A phenylalanine, the only strand residue in an otherwise largely helical site, marked the surface examined on a DUF4160 domain-containing protein from Pasteurellaceae. The target sequence may represent a single domain of that protein, and the binder was a nanobody (VHH).

Target sequence: MPVILRFKGYVFFFYSNEGNPLEPAHIHVRNAESEAKFWLEPDISLARNDGFNSKELKEIFVIVETHRMQFTEAWYDYFS

Starting nanobody: EVQLVESGGGLVQAGGSLRLSCVASGITISNHVLAWYRQPPGNERDWVATIWRDTALYADSVKGRFTVSRDNAKNTLYLQMNSLEPEDTATYYCWDAKYEIWGQGTLVTVSS

Predicted complex (target, then binder):
């Protein structure tokens, strides 16, 4: 489970046991109680939310947008 | 053509303040995710702050000293830098997430 970024108590990561990506590039994010999935392409969008409230999701969106190039580069580097 | 142009950099004494501007042309930046990065001499470009609507995030190294803001009527992003330290010496860049474009940068030098 490669962790790409830790910020403000959020952990951004990929699941290492995904095979060839059957899905477009994405990033998982969690804290102690909640997890979400964001698509990285073509635009940043929420794919799944398990427990984050709207304030947290807005904050996570801004973090993902800020680090979009880092996350996208890490995805293709890891799953190539 | 779409451009971001930074200005407001210069030489300042430690403890001083500067306000950077980033003027966008060829686009309207309202509702865009906008950010400031900086590149210290001989180092990689580091994230400083991001703003989207009324949500702002800051790197720990600048939190409490720097404030990012925007003026949609002037199509301009700002960075107010207070309590400057020599470690803040860098070229500062603005960035627009939607178009994935950078400005040319403005140099800030903080002397002790």
């Amino acid at each position: 489970m490669p962790v790409i970024l830790r910020f403000k108590g959020y952990v951004f990561f990929f699941y290492s046991n995904e095979g060839n990506p059957l899905e477009p590039a994405h990033i998982h994010v969690r804290n102690a109680e909640s997890e979400a999935k964001f698509w990285l392409e073509p635009d940043i969008s929420l794919a799944r939310n398990d427990g984050f409230n709207s304030k947290e999701l807005k904050e996570i969106f801004v973090i993902v947008e800020t680090h979009r190039m880092q996350f996208t580069e890490a995805w293709y580097d890891y799953f190539s | 053509e779409v451009q971001l142009v930074e200005s407001g950099g210069g030489l300042v004494q430690a403890g001083g303040s500067l306000r950077l501007s980033c003027v966008a042309s060829g686009i309207t930046i309202s509702n865009h995710v906008l950010a400031w990065y900086r590149q210290p001499p001989g180092n990689e470009r580091d994230w400083v702050a991001t703003i989207w609507r009324d949500t702002a995030l800051y790197a720990d190294s600048v939190k409490g000293r720097f404030t990012v803001s925007r003026d949609n009527a002037k199509n301009t992003l700002y960075l107010q830098m207070n309590s400057l330290e020599p470690e803040d010496t860098a070229t500062y860049y603005c960035w627009d997430a939607k178009y994935e474009i950078w400005g040319q940068g403005t140099l800030v030098t903080v002397s002790s």

All structures and effects were computed, with outcomes judged from interface scores rather than by experiment. Nanobody positions were numbered sequentially, not by an antibody scheme. Each design introduced substitutions into the parent, the best nanobody up to that point, and was compared with it.

## Design 1

T50->V + L57->I + W95->I altered CDR2 and CDR3. Binder T50 had touched target V62 and hydrogen-bonded to T66, binder L57 had rested on target V62 and I63, and binder W95 had grazed the site. The design underperformed in silico and could not be placed confidently. Loss of the threonine hydroxyl may have contributed, although no substitution was isolated.

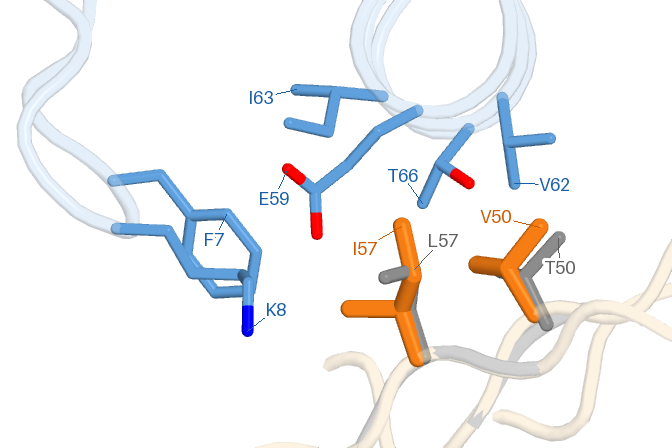
L57->I + T50->V on the parent's pose, with old side chains gray, new ones orange, and target residues including F7, V62 and T66 blue. These views use one predicted model apiece and draw its polar contacts as dashes; the text counts only contacts that most of the models share.

## Design 2

T50->R + A97->H + E100->T replaced the hydrogen-bonding threonine and two CDR3 residues: A97 had brushed target E65 and R68, and binder E100 had formed a salt bridge with the latter. Predicted affinity decreased, and no reliable binding mode emerged. Arginine may have been too long for the threonine's space.

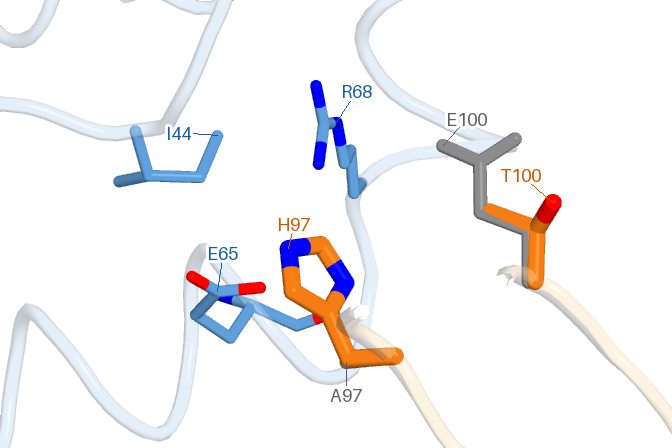
A97->H + E100->T overlaid on the parent's pose near target I44, E65 and R68.

## Design 3

T55->I changed a CDR2 residue lying against target V62. The substitution was computed to be favorable and was carried forward. Isoleucine retained that contact and reached target K58, whose aliphatic stem probably suited a nonpolar neighbor. The gain came despite binder R53 approaching the like charge of that lysine.

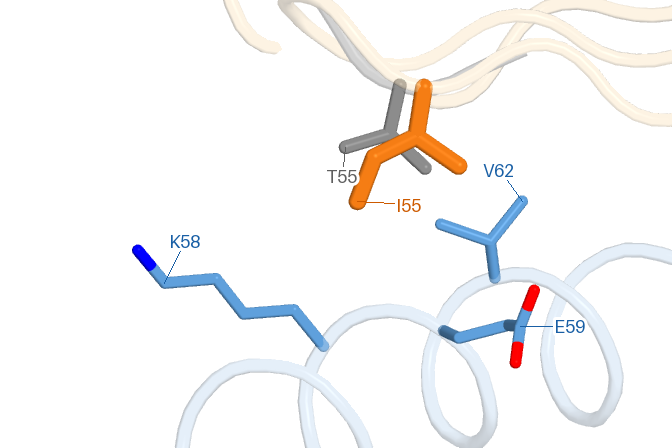
T55->I beside target K58, E59 and V62.

## Design 4

L57->G removed a CDR2 side chain that contacted target F7, K8, V62 and I63 in the parent. It was predicted to be strongly deleterious, leaving the complex poorly defined. The leucine apparently supplied important hydrophobic packing between the target's strand and helix.

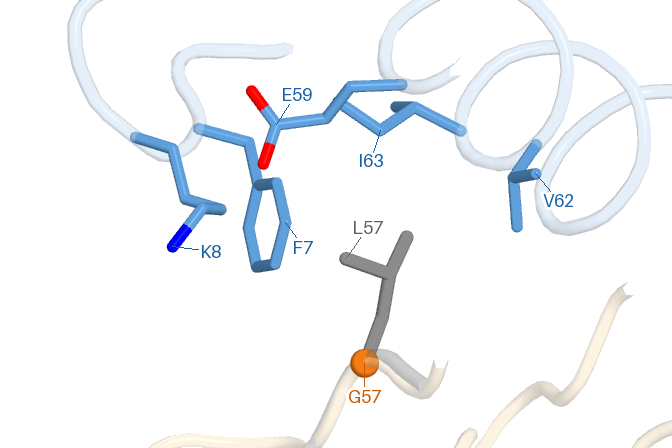
L57->G on the parent's pose, with target F7, K8, V62 and I63.

## Design 5

W95->A truncated the CDR3 tryptophan that skimmed target E65, T66, R68 and M69. The change was predicted to be neutral, and the parent was retained. Alanine made no persistent contact, and binder E100 lost its salt bridge to target R68, suggesting that neither the ring nor that ion pair contributed much.

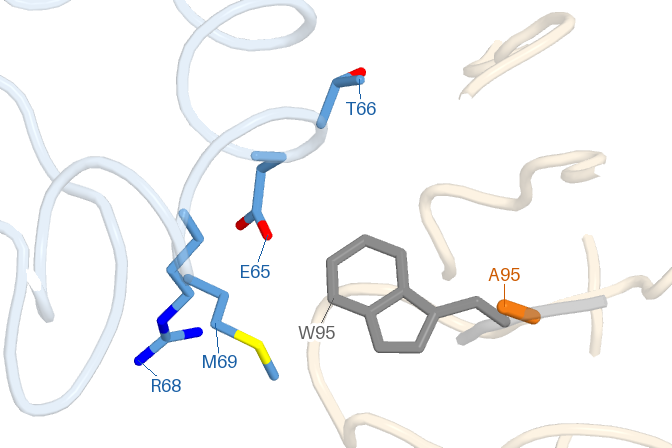
W95->A near target E65, T66, R68 and M69.

## Design 6

L57->Y placed an aromatic ring where leucine had met target F7, K8, V62 and I63. The design was far inferior by the score and had no dependable pose. Together with the glycine result, this suggested a space that needed filling but could not accommodate a broad ring.

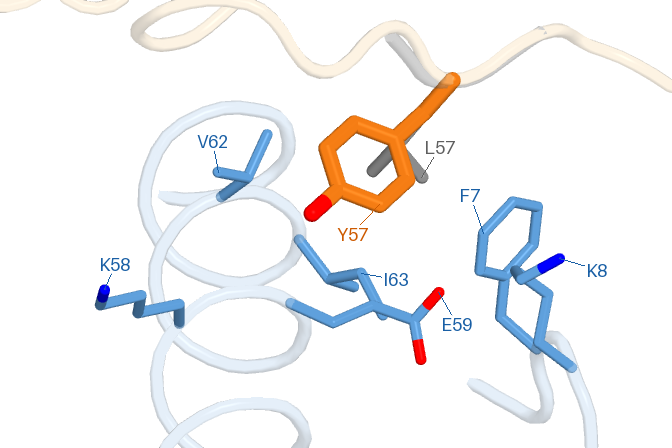
L57->Y superimposed on the parent's pose beside target F7, V62 and I63.

## Design 7

T50->R + W52->G exchanged the hydrogen-bond partner of target T66 and a CDR2 tryptophan covering target K58, F61 and V62. Predicted affinity decreased sharply, and the binding geometry was uncertain. Either crowding by arginine or loss of the wide indole surface could have been responsible.

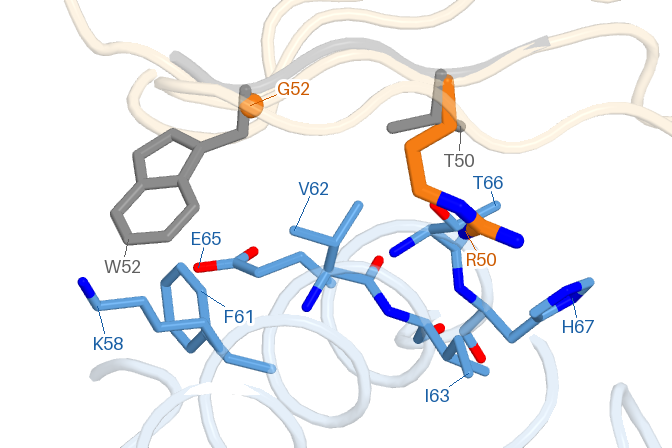
T50->R + W52->G on the parent's pose, with target K58, F61, V62 and T66.

## Design 8

A97->W enlarged a CDR3 residue whose backbone hydrogen-bonded to target R68. It was computed to be highly unfavorable, and no convincing complex was obtained. With the main chain already so near the target, there was probably little room for tryptophan.

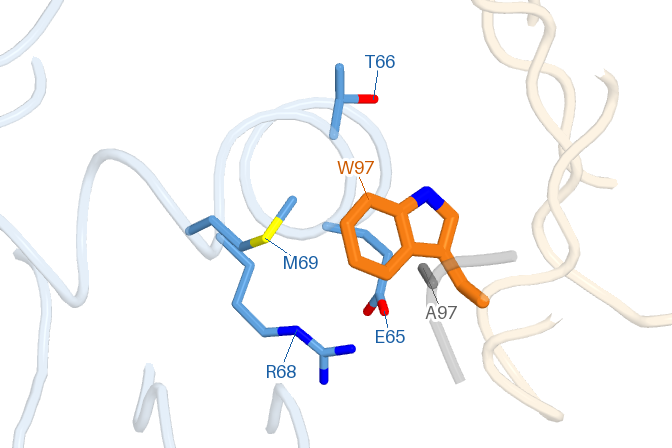
A97->W near target E65, T66, R68 and M69.

## Design 9

Y58->I + W95->A + E100->G replaced a CDR2 tyrosine grazing target F7, the marginal CDR3 tryptophan, and the glutamate paired with target R68. The design outperformed the parent in silico and succeeded it. Binder I58 still only brushed target F7, A95 and G100 of the binder made no lasting contacts, and binder V33 lost contact with target F61. These contacts did not explain the gain.

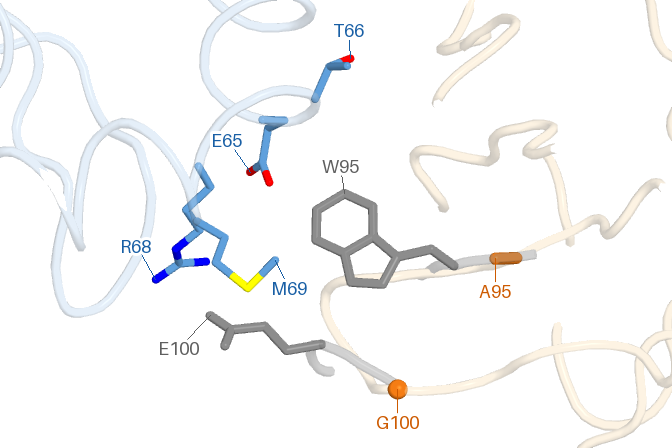
W95->A + E100->G beside target E65, T66, R68 and M69.

## Design 10

T50->V + L57->M changed the threonine bonded to target T66 and the leucine seated on target F7, V62 and I63. The pair was predicted to be markedly deleterious. Valine touched target V62 and T66 without the hydrogen bond, while methionine kept the leucine's partners and added target K8. Because valine resembles threonine in size, the missing hydroxyl was a plausible cause, though methionine's flexibility may also have carried a cost.

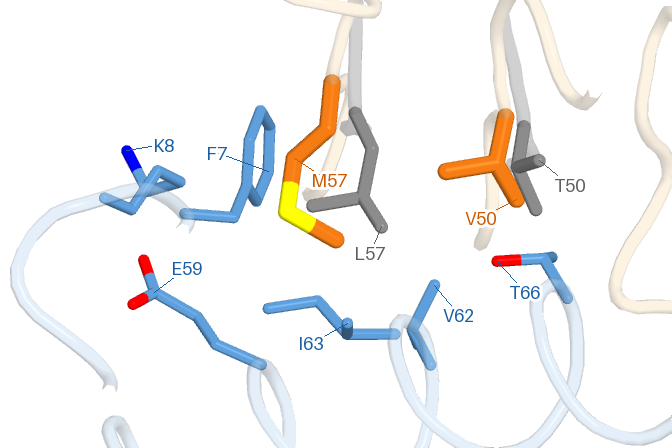
L57->M + T50->V among target F7, K8, V62, I63 and T66.

## Design 11

T50->Y + W52->V + I55->D altered the CDR2 residues surrounding target V62, which between them also engaged target K58, F61 and T66. The design underperformed greatly in silico, with no trustworthy pose. Added bulk, lost aromatic surface and a charge at a nonpolar contact were all possible causes.

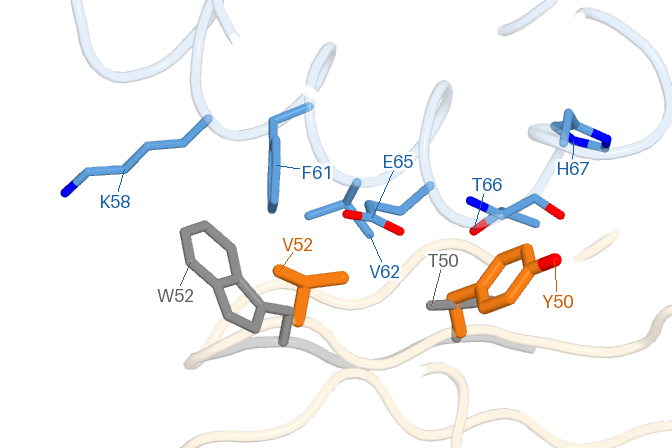
T50->Y + W52->V overlaid on the parent's pose near target K58, F61, V62 and T66.

## Design 12

V33->L lengthened a CDR1 side chain resting on target E65. Predicted affinity increased, and this design became the parent. Leucine kept that contact and extended to target V62, probably filling space along the helix. Meanwhile, binder D60 gained contact with target F7, and binder T50 ceased to pack against target V62.

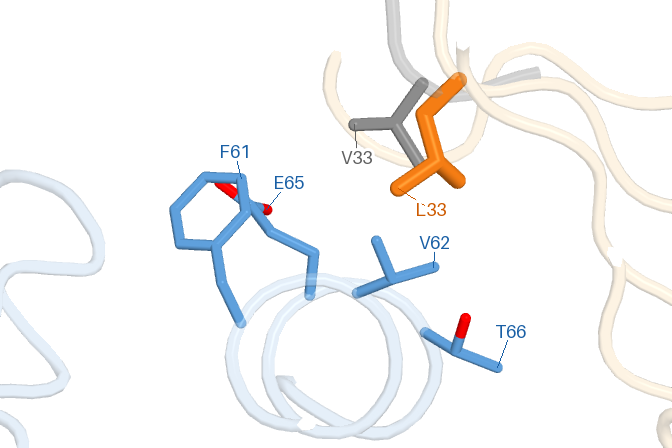
V33->L beside target F61, V62, E65 and T66.

## Design 13

R53->W + L57->Q replaced a CDR2 arginine lying against the like-charged target K58 and the leucine on target F7, V62 and I63. The combination was computed to be very unfavorable and could not be positioned reliably. Any relief of repulsion was perhaps outweighed by a polar amide in the hydrophobic patch, or by the tryptophan's bulk.

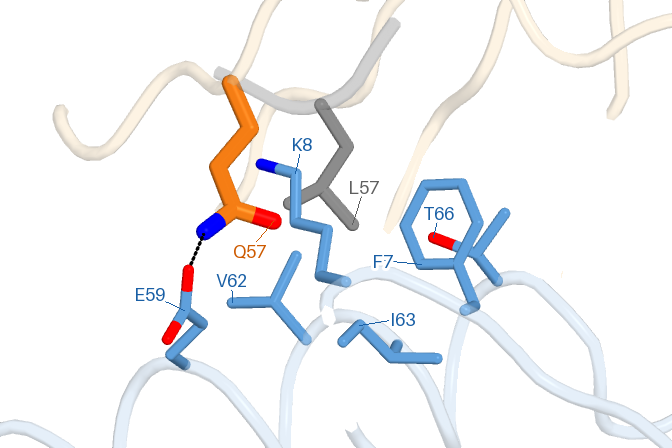
L57->Q among target F7, V62, I63 and T66.

## Design 14

N31->T changed a CDR1 residue with no consistent target contact. The design was about equivalent by the score and was not adopted. Threonine likewise failed to engage the target, which probably explained the lack of effect.

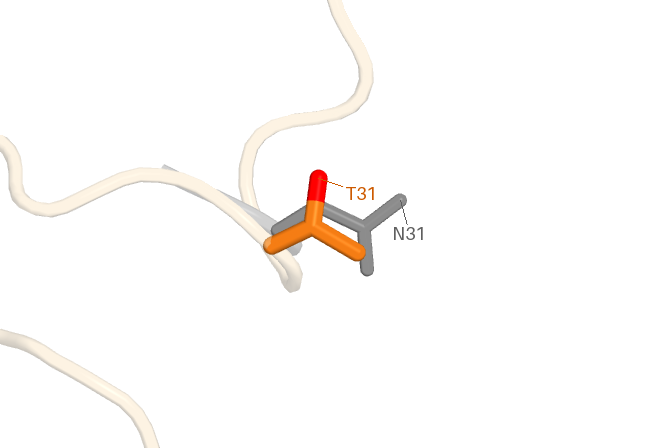
N31->T, with no target residue near enough to draw.

## Design 15

I55->V + L57->I reshaped two aliphatic CDR2 residues, the first on target K58, E59 and V62 and the second on target F7, V62 and I63. The pair was predicted to be beneficial, and both substitutions were kept. Each position retained its partners, and binder I57 also reached target T66. Binder T50 regained target V62, while binder D60 lost target F7. A closer fit seemed likely, but neither substitution could be credited alone.

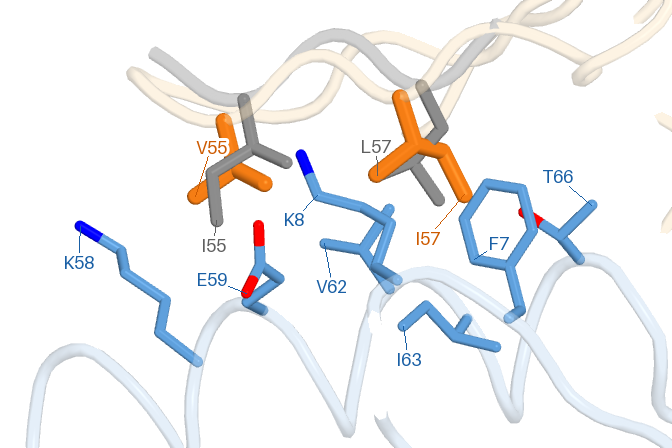
L57->I + I55->V against target F7, K58, E59, V62, I63 and T66.

## Design 16

D54->S + V55->K + I57->G replaced a CDR2 aspartate salt-bridged to target K58 and both neighboring aliphatic contacts with target V62. Predicted affinity decreased steeply, and the pose was unresolved. The changes removed an ion pair, put a positive charge near target K58 and stripped away hydrophobic packing, any of which might have mattered.

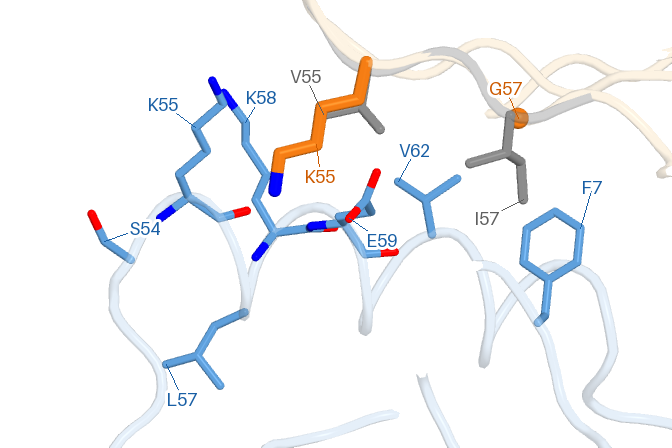
I57->G + V55->K on the parent's pose, with target F7, K58, E59 and V62.

## Design 17

V55->Y + K98->Y exchanged the valine on target K58, E59 and V62 and a CDR3 lysine that formed salt bridges with target D43 and E65, close to target R68. The design was much inferior by the score and lacked a well-defined complex. Crowding by tyrosine or loss of the salt bridges could have accounted for this.

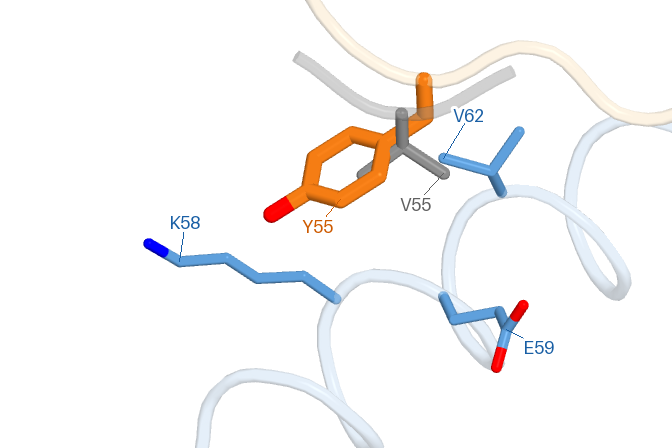
V55->Y beside target K58, E59 and V62.

## Design 18

L33->F + I57->L changed the leucine on target V62 and E65 and reverted the isoleucine on target F7, V62, I63 and T66. The design underperformed in silico. Phenylalanine added target F61, but binder L57 no longer reached target T66, and binder T50 lost target V62. The new aromatic contact apparently did not compensate for looser packing nearby.

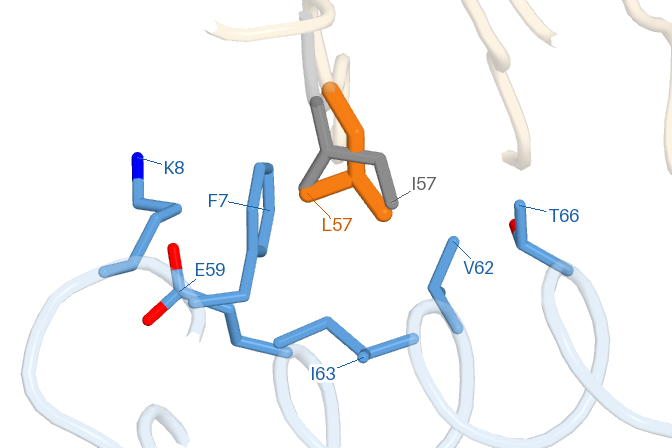
I57->L among target F7, V62, I63 and T66.

## Design 19

R53->N + I57->W + I58->L altered CDR2 at an arginine by then without stable contacts, the isoleucine spanning target F7 and the helix, and its neighbor grazing target F7. The set was predicted to be severely deleterious, with no credible pose. As with tyrosine earlier, a ring at binder position 57 was probably too large, although it was not tested alone here.

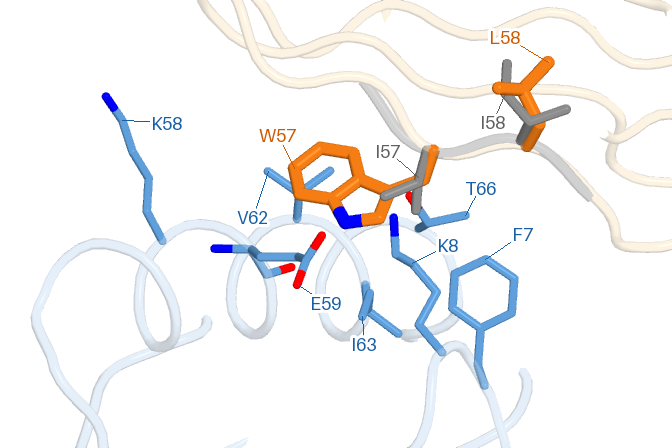
I57->W + I58->L overlaid on the parent's pose near target F7, V62, I63 and T66.

## Final design and site preferences

Design 15 was the best overall and was far superior to the starting nanobody by the score. It carried V33->L + T55->V + L57->I + Y58->I + W95->A + E100->G, and its interface was predicted with confidence.

Final nanobody: EVQLVESGGGLVQAGGSLRLSCVASGITISNHLLAWYRQPPGNERDWVATIWRDVAIIADSVKGRFTVSRDNAKNTLYLQMNSLEPEDTATYYCADAKYGIWGQGTLVTVSS

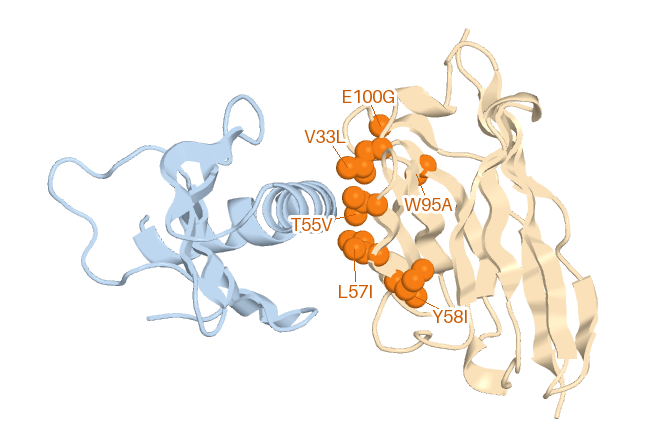
The whole final complex, with the target pale blue, the binder pale orange and side chains differing from the start as orange spheres.

The predictions favored a closely fitted nonpolar surface around target V62. On the binder, this meant leucine at position 33, valine or isoleucine at 55, and isoleucine or leucine at 57, where the side chain bridged target F7 and I63. Binder W52 covered target K58, F61 and V62, while framework W47, which was never varied, lay against target F7, T66 and H67.

The favored polar contacts were a hydrogen bond from binder T50 to target T66 and salt bridges from binder D54 to target K58 and from binder K98 to target D43 and E65. Every design replacing binder T50, W52, D54 or K98 scored worse, though always with other substitutions present. Binder W95 and E100 appeared dispensable.

The predictions most clearly disfavored glycine or tyrosine at binder position 57 and tryptophan at 97. Combined substitutions also argued, less directly, against glutamine or tryptophan at 57, charged or aromatic residues at 55, and loss of the small hydroxyl-bearing side chain at 50.